A phenylalanine on a helix of the target, with a second phenylalanine one turn away, marked the site addressed here. The target was a DUF86 domain-containing protein from Herbaspirillum, possibly a single domain of it, and the binder was an antibody Fv. All structures and effects on binding were computed estimates, and none was measured.

Target sequence: MLNSHAQDIASRYMLIVTRLAEMAGANLIVGDLVRAATRNCLVAMHAAGAECAEIRRWVGGLIGEHISSSAIPNARAMDTWVNARNHMEFLLFIEEHDELAGRAGFNAQRAKTFH

Starting binder: VH: QVQLVQSGAEVKKPGSSVKVSCKASGGDSEEYHIGWVRQAPGQGLEWVGSVFIFHDTANYARKFQGRVTITADKSSNIAYMELTSLRFEDTAVYYCARAPPLFGGRSGTAWPAYVDVWGQGTTVTVSS VL: QSALTQPPSASGSPGQSVTISCTGTYNDEESPDRVSWYQQHAGKVPKLMIFEARFRASGVPDRFSGSKSGNTASLTVSGLQAEDEADYYCSSVDDDDHHAVFGGGTKLTVL

Predicted structure:
């Protein structure tokens, strides 16, 4: 179903967000980095042939498993994972709706800008 | 951190209108709904409606259809709820609330998923 | 269209566990388990405790847990403490109206 190249991209993304969550737990501001990492992951997975539904299921599942396995010792780290999931959902929504796709979604890579 | 700051308390007569504002600060608010929840004295929470900031698209609970207008000014990050034809039973605290969107696959609609940030509330009293 | 039913009250002694139920129809098969739980102390703003049926919100102690079986969601408070005395609301999405709906609330008393 999800091809191995796309799976590898998702795995690397999970490592990146893990590090960003550790940085947030140490009181560093990571919000823009989380959003950029999430966008880059989705763009790369789409370029590797993954459909939005596959990305939502695979990446959403990985994040969900991580959140559910965590204790509550650090609210900032938890916020980082929740924000990553929420931003992924936003970008997938934008991509799935043509009239919105050129602004905040992962189609913005095709316009060669970062916003 | 995201904060929602609402306009001050209002005292209104029956038949009039009220417009409550909600300014979002401290985050990227356009990828979220701003929802409106009210609570009459001694009563539970009741959803009024929401606007998806990115697209300025509003949804209203059936009970309020025709009496409520929810809008957003994306440039200022302020959302508004206007309730018209006020009645005594509209007396309540009105909360604005941030809600991540709930997306279903190929849905053309975004729904508020859950409220993660609440405003301080605006008391609206309808009395003669 | 969906009605969420909660018991109007619940109680327990310090250190015990209390479970609050929320029964209703959860209608979106592509987004199942979109149940959330809110705590509201008297005179205060509500606070998100649990989202998506089982995930704790940031800053919520692990003695709060959520689960769902069929069309019934449950909030469990273990190791009950005095500050847990509050009103608790469940919420879900009403697919027909594209908005949230709230349960009627449960007043939790700590004996």
């Amino acid at each position: 179903m999800l091809n191995s190249h796309a799976q590898d991209i998702a795995s690397r993304y999970m490592l990146i967000v893990t590090r960003l969550a550790e940085m947030a737990g140490a009181n560093l501001i990571v919000g823009d980095l989380v959003r950029a990492a999430t966008r880059n992951c989705l763009v790369a997975m789409h370029a590797a042939g993954a459909e939005c539904a596959e990305i939502r299921r695979w990446v959403g599942g990985l994040i969900g498993e991580h959140i559910s396995s965590s204790a509550i010792p650090n609210a900032r780290a938890m916020d980082t994972w929740v924000n990553a999931r929420n931003h992924m959902e936003f970008l997938l929504f934008i991509e799935e709706h043509d009239e919105l796709a050129g602004r905040a979604g992962f189609n913005a890579q095709r316009a060669k800008t970062f916003h | 951190q995201v904060q929602l700051v609402q306009s001050g308390a209002e005292v209104k007569k029956p038949g009039s209108s009220v417009k409550v504002s909600c300014k979002a600060s401290g985050g990227d608010s356009e990828e979220y709904h701003i929802g409106w929840v009210r609570q009459a004295p001694g009563q539970g929470l009741e959803w009024v409606g929401s606007v998806f900031i990115f697209h300025d698209t509003a949804n209203y609970a059936r009970k309020f259809q025709g009496r409520v207008t929810i809008t957003a000014d994306k440039s200022s990050n302020i959302a508004y709820m206007e309730l018209t034809s006020l009645r005594f039973e509209d007396t309540a605290v009105y909360y604005c609330a941030r809600a991540p969107p709930l997306f279903g696959g190929r849905s053309g609609t975004a729904w508020p998923a859950y409220v993660d940030v609440w405003g301080q509330g605006t008391t609206v009293t309808v009395s003669s | 269209q969906s009605a969420l039913t909660q018991p109007p009250s619940a109680s327990g002694s310090p250190g015990q566990s209390v479970t609050i139920s929320c029964t209703g129809t959860y209608n979106d098969e592509e987004s199942p388990d979109r149940v959330s739980w809110y705590q509201q102390h008297a005179g205060k703003v509500p606070k998100l405790m649990i989202f998506e049926a089982r995930f704790r919100a940031s800053g919520v102690p692990d003695r709060f847990s959520g689960s769902k079986s069929g069309n019934t969601a449950s909030l469990t408070v273990s190791g009950l403490q005095a500050e847990d005395e509050a009103d608790y609301y469940c919420s879900s999405v009403d697919d027909d109206d594209h908005h949230a709906v709230f349960g009627g609330g449960t007043k939790l008393t700590v004996l």

Residues were numbered sequentially along each chain, not by an antibody scheme. In the starting model, heavy Glu31, Phe52, Phe54 and Phe103 gathered around that phenylalanine, target Phe90, while heavy Phe52, Phe103 and Ala110 lay against target Phe93. Light Glu52 formed a salt bridge with target Arg85. Each trial modified the template, meaning the best design up to that point.

In trial 1, the interaction between the target and the variant with heavy Glu31→Pro, Phe54→Trp and Gly105→Asp and light Phe51→Trp was predicted to suffer greatly. The variant could not be placed reliably. Heavy Glu31 in CDR-H1 had hydrogen-bonded to target His87, which a proline side chain cannot do, and heavy Phe54 in CDR-H2 had rested on target Phe90, Ile94, Leu100 and Ala104, where tryptophan may have been too bulky. The other two positions had made little or no contact.

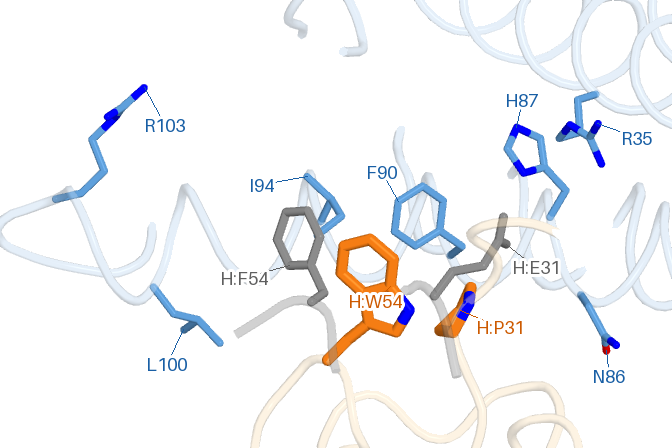
Heavy Phe54→Trp and Glu31→Pro near target His87, Phe90 and Ile94, with old side chains gray, new ones orange and target residues blue. Throughout, dashed lines are the polar contacts of just the one model drawn; the text follows the consensus of the predictions, so the two can differ.

Trial 2 introduced heavy Phe52→Tyr and Phe54→Trp, which tended to worsen predicted binding. No dependable pose emerged. Both CDR-H2 rings had leaned on target Phe90, and heavy Phe52 also on target Phe93, so an added hydroxyl and a larger ring may have crowded this nonpolar patch.

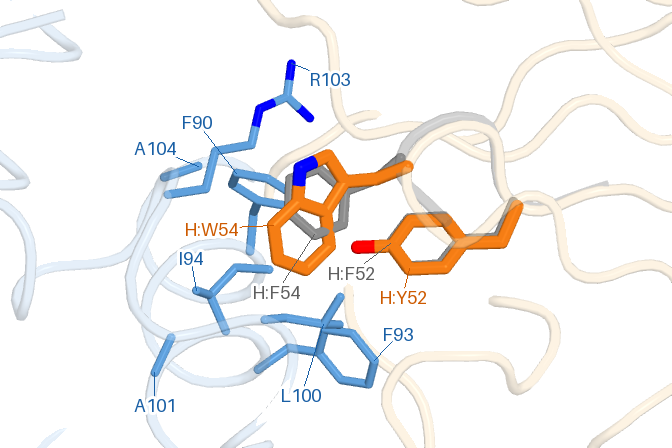
Heavy Phe54→Trp and Phe52→Tyr, overlaid on the template's pose, near target Phe90, Phe93 and Ile94.

In trial 3, the binder bearing heavy Gly105→His and Tyr114→Gln underperformed the template in the prediction, and its placement was uncertain. Within CDR-H3, heavy Gly105 had no stable partner, but heavy Tyr114 had hydrogen-bonded to target Arg85. The shorter, more flexible glutamine may not have held a polar group in the same place.

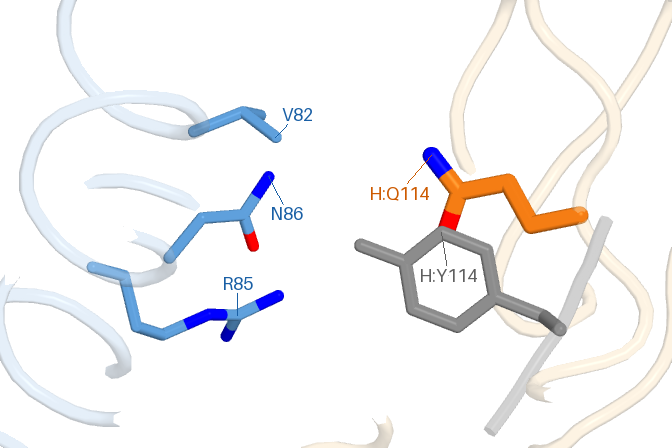
Heavy Tyr114→Gln near target Val82, Arg85 and Asn86.

Judged against the template, heavy Phe54→Met with light Ser58→Lys (trial 4) conferred diminished predicted binding, again without a clear pose. Methionine kept the hydrophobic character but gave up the flat ring against target Phe90. Light Ser58 in CDR-L2 had hydrogen-bonded to the backbone of target Ala75, a close approach that a long lysine might not allow.

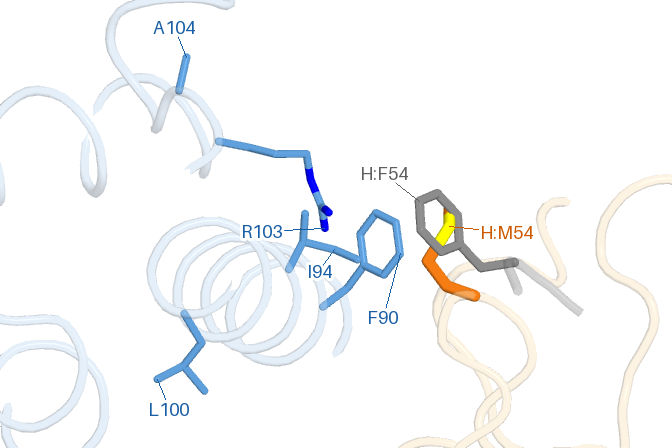
Heavy Phe54→Met near target Phe90, Ile94 and Leu100.

Trial 5, heavy Ser107→Gly with Thr109→Val, gave a loss in predicted affinity and left the pose unresolved. In CDR-H3, heavy Ser107 had no lasting contact and heavy Thr109 only grazed target Phe93, so the contacts did not explain the result.

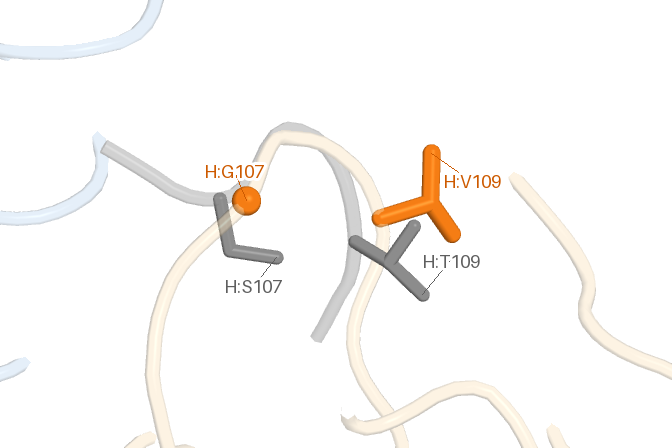
Heavy Ser107→Gly and Thr109→Val, with no target residue near enough to draw.

In trial 6, the modelled interaction of the variant with heavy Phe103→Tyr and light Ser58→Met suffered severely. No trustworthy complex was obtained. Heavy Phe103 in CDR-H3 had nestled against target Glu89, Phe90 and Phe93, where a hydroxyl could be costly to bury. Methionine also removed the light-chain hydroxyl near target Ala75.

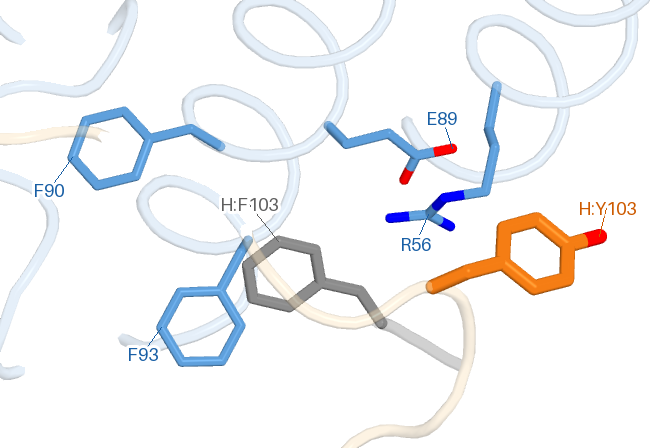
Heavy Phe103→Tyr, overlaid on the template's pose, near target Glu89, Phe90 and Phe93.

Trial 7 combined heavy Phe54→Trp, Phe103→Tyr and Thr109→Leu with light Ser58→Asn, which together worsened predicted binding. The model settled on no pose. The set altered rings on both sides of the interface with target Phe90, and enlarged the residues near target Phe93 and Ala75. Crowding was plausible, but could not be assigned to one substitution.

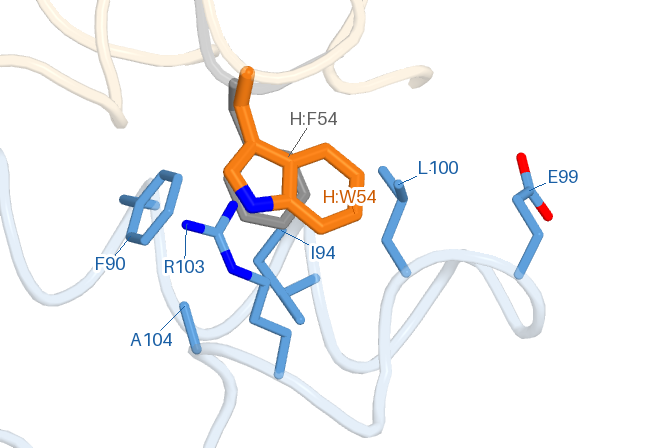
Heavy Phe54→Trp, overlaid on the template's pose, near target Phe90, Ile94 and Leu100.

In trial 8, the binder bearing heavy Phe103→Val and light Arg54→Lys was predicted to fall short of the template. Its position was indeterminate. Valine was probably too short to span target Glu89, Phe90 and Phe93 as the ring had. The CDR-L2 substitution conserved charge at a position that had only brushed target Ser68.

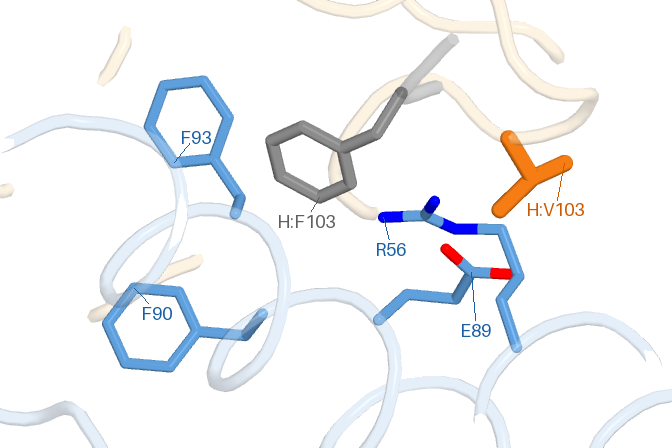
Heavy Phe103→Val, overlaid on the template's pose, near target Glu89, Phe90 and Phe93.

Relative to the template, light Phe55→Thr with Ser58→Phe (trial 9) conferred weaker computed binding, with no reliable placement. Light Phe55 in CDR-L2 had covered target Gly64, Ile67 and Ser68, and threonine offered much less nonpolar surface. At light 58, a bulky ring replaced the small hydrogen-bonding side chain beside target Ala75.

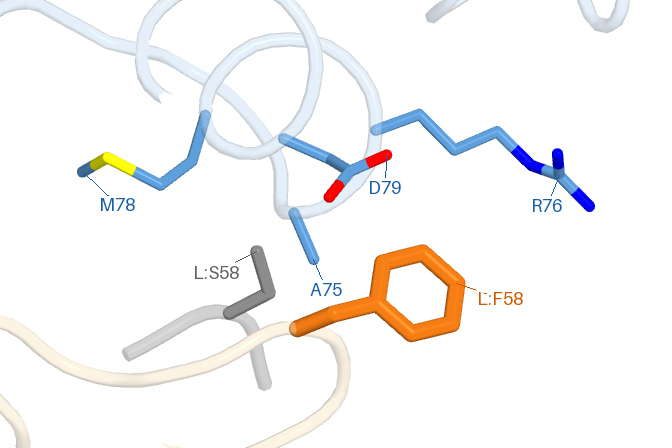
Light Ser58→Phe near target Ala75, Arg76 and Asp79.

Trial 10, heavy Thr109→Ile with light Ser58→Thr, showed a drop in predicted affinity and an uncertain pose. Threonine retained the hydroxyl, although its methyl group may have fitted poorly against target Ala75. Alternatively, heavy 109, at the edge of target Phe93, may have disfavored hydrophobic side chains, as trials 5 and 7 also allowed.

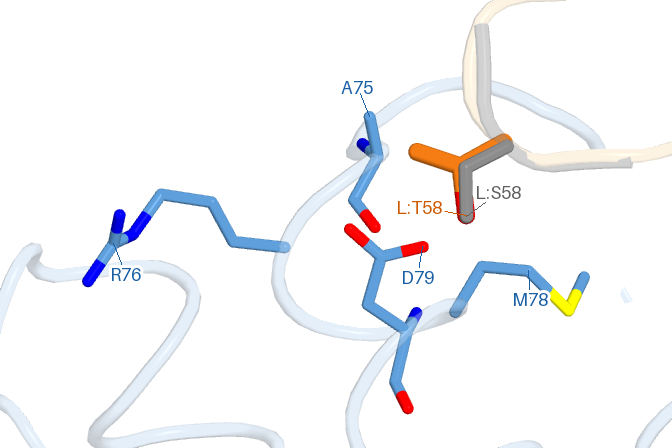
Light Ser58→Thr, overlaid on the template's pose, near target Ala75, Arg76 and Asp79.

In trial 11, the interaction between the target and the heavy Phe54→Tyr, His55→Tyr variant was predicted to benefit, and the pair entered the template. The pose shifted. Heavy Tyr54 stayed on target Phe90 and Ile94 but left Leu100 and Ala104. Where heavy His55 had touched target Leu100, the new tyrosine lay on target Phe93, Ile94 and His97 and hydrogen-bonded to Asp98. Tyrosine appeared to suit this boundary, offering a ring to the hydrophobic helix and a hydroxyl to the acidic loop beyond it.

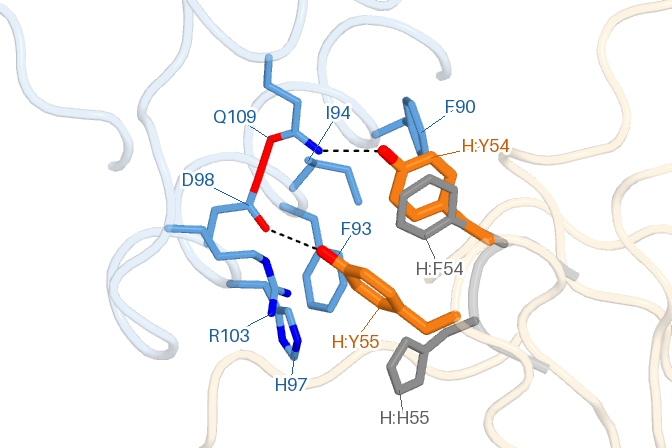
Heavy Phe54→Tyr and His55→Tyr near target Phe90, Phe93, Ile94, His97 and Asp98.

Trial 12 introduced heavy Glu31→Arg and Ala110→Ser, which tended to weaken modelled binding. Heavy Arg31 still hydrogen-bonded to target His87 and touched Phe90, but it brought a positive charge close to target Arg35, a likely source of repulsion. Heavy Ser110 in CDR-H3 lost the alanine's contact with target Phe93. As the binder moved, contacts also lapsed between heavy Pro100 and target Asn86, heavy Tyr114 and target Arg85, and light Phe55 and target Ser68.

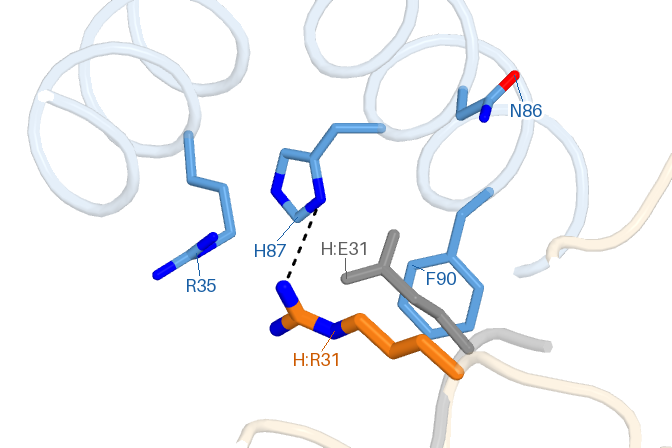
Heavy Glu31→Arg near target Arg35, His87 and Phe90.

In trial 13, the binder bearing heavy Tyr54→Asp, Tyr55→Met and Tyr114→Leu and light Phe55→Tyr was predicted to underperform the template by a wide margin. It could not be positioned with confidence. The set removed the CDR-H2 rings from target Phe90, Phe93 and Ile94, along with the hydroxyls that had bonded to target Asp98 and Arg85. It also put an acid beside the hydrophobic patch and added a polar group near target Ile67.

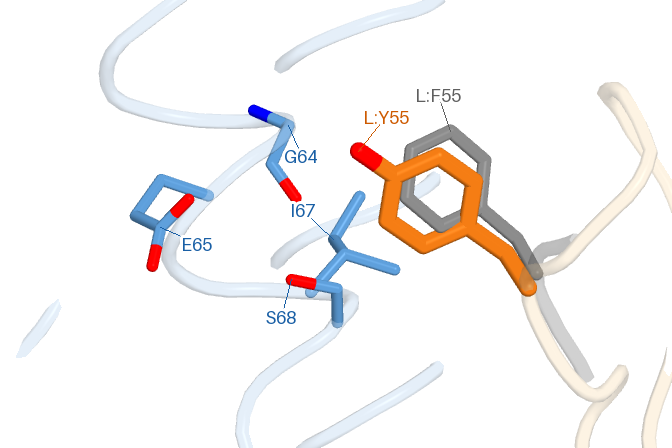
Light Phe55→Tyr, overlaid on the template's pose, near target Gly64, Ile67 and Ser68.

Judged against the template, heavy Asp28→Tyr with light Phe55→Leu (trial 14) conferred improved predicted binding, and both were carried forward. The contacts did not account for this. Heavy Tyr28 in CDR-H1 lost the aspartate's contact with target Arg35, and light Leu55 touched only target Ile67, a suitable aliphatic partner. In the shifted pose, heavy Pro100 drew back from target Asn86, and the hydrogen bonds from heavy Tyr114 to target Arg85 and light Ser58 to target Ala75 disappeared.

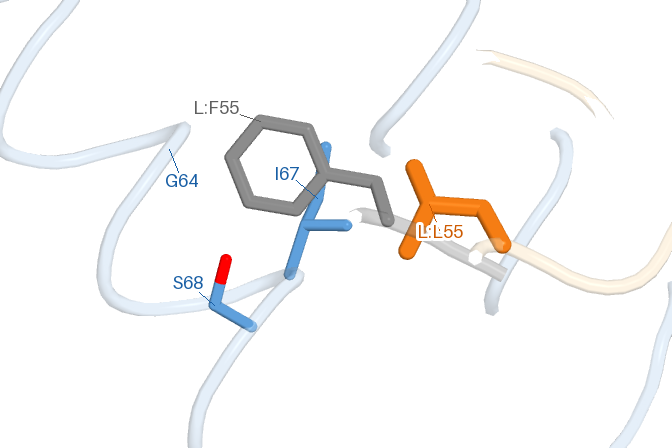
Light Phe55→Leu near target Gly64, Ile67 and Ser68.

Trial 15, heavy Pro100→Asn, Gly105→Phe, Ser107→Lys and Gly108→Arg, gave a gain in predicted affinity, and this CDR-H3 was retained. Where glycine had no steady partner, heavy Phe105 lay against target Arg56, Glu89, Leu92 and Phe93. A large nonpolar ring plausibly suited this surface better than the aspartate or histidine tried earlier, though its contribution was not isolated. Heavy Arg108 exchanged the glycine's backbone hydrogen bond to target His97 for contact with target Leu100, while heavy Asn100 and Lys107 made little or no contact. The pose moved, and heavy Tyr114 gained a hydrogen bond to target Asn86.

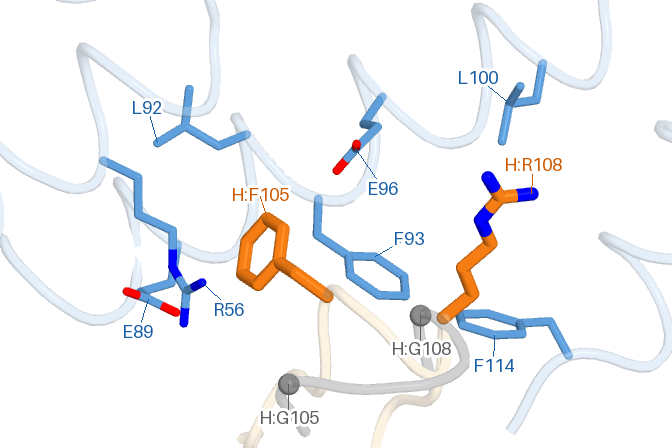
Heavy Gly105→Phe and Gly108→Arg near target Arg56, Glu89, Leu92, Phe93 and Leu100, with the old binder overlaid on the new pose.

In trial 16, the interaction of the heavy Tyr54→Gln, Tyr114→Phe variant with the target was predicted to suffer markedly. No credible pose remained. Heavy Tyr54, which by then also hydrogen-bonded to target Asp98, lost its ring against target Phe90 and Ile94. Heavy 114 kept its ring but lost the hydroxyl that had reached target Asn86. Each position may have needed both features of tyrosine.

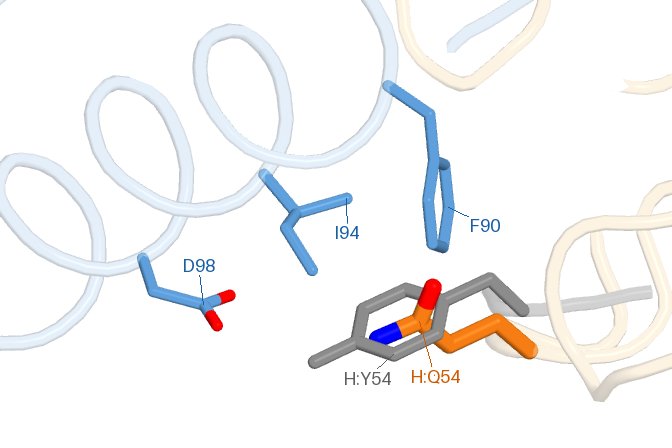
Heavy Tyr54→Gln, overlaid on the template's pose, near target Phe90, Ile94 and Asp98.

Trial 17 introduced heavy His33→Phe and light Ala57→Pro, which tended to improve predicted binding and were kept. Heavy 33 in CDR-H1 had no stable contact before or after, and light Pro57 only skimmed target Ala75 and Asp79. The effect was therefore probably indirect, perhaps through stiffening of CDR-L2 by proline. In the adjusted pose, light Ser58 met target Ala75 and hydrogen-bonded to Asp79, and heavy Asn100 hydrogen-bonded to target Asn86, although heavy Tyr55 no longer rested on target His97.

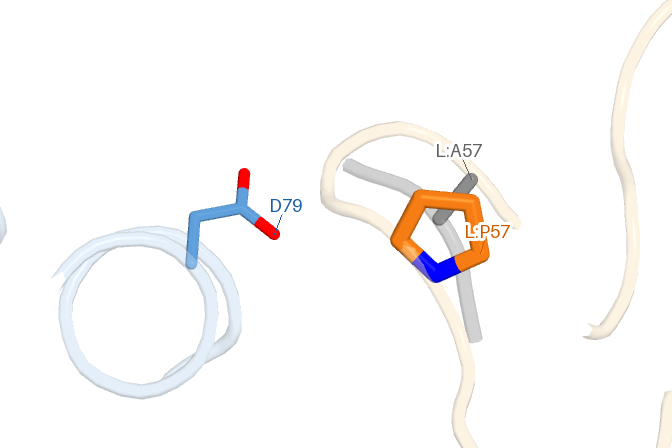
Light Ala57→Pro near target Asp79.

This variant, combining the substitutions of trials 11, 14, 15 and 17, was the best overall. It was predicted to bind far better than the starting design, with a confidently modelled interface.

Final binder: VH: QVQLVQSGAEVKKPGSSVKVSCKASGGYSEEYFIGWVRQAPGQGLEWVGSVFIYYDTANYARKFQGRVTITADKSSNIAYMELTSLRFEDTAVYYCARANPLFGFRKRTAWPAYVDVWGQGTTVTVSS VL: QSALTQPPSASGSPGQSVTISCTGTYNDEESPDRVSWYQQHAGKVPKLMIFEARLRPSGVPDRFSGSKSGNTASLTVSGLQAEDEADYYCSSVDDDDHHAVFGGGTKLTVL

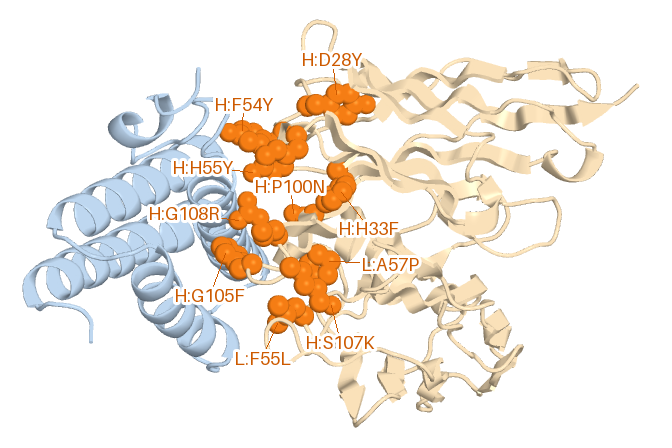
The final complex, with the target pale blue, the binder pale orange and side chains that differ from the start as orange spheres.

Because substitutions were always made in groups, preferences at single positions remained inferences. The predictions favored aromatic cover of target Phe90, Phe93 and Ile94, supplied by phenylalanine at heavy 52, 103 and 105 and tyrosine at heavy 54 and 55, with those hydroxyls suited to target Asp98 and the His97 backbone. Around this core they favored complementary polar groups: heavy Glu31 for target His87, heavy Asn100 and Tyr114 for target Asn86, heavy Arg108 for a salt bridge to target Glu99, and light Glu52 for target Arg85. Nonpolar light Phe51 and Leu55 met target Val82 and Ile67, and the small light Ser58 fitted beside target Ala75 and Asp79.

The predictions disfavored variants with tryptophan or a nonaromatic residue at heavy 54, a hydrophobic residue at heavy 109, or a positive charge near target Arg35, as well as every variant that replaced heavy Phe103, heavy Tyr114 or light Ser58.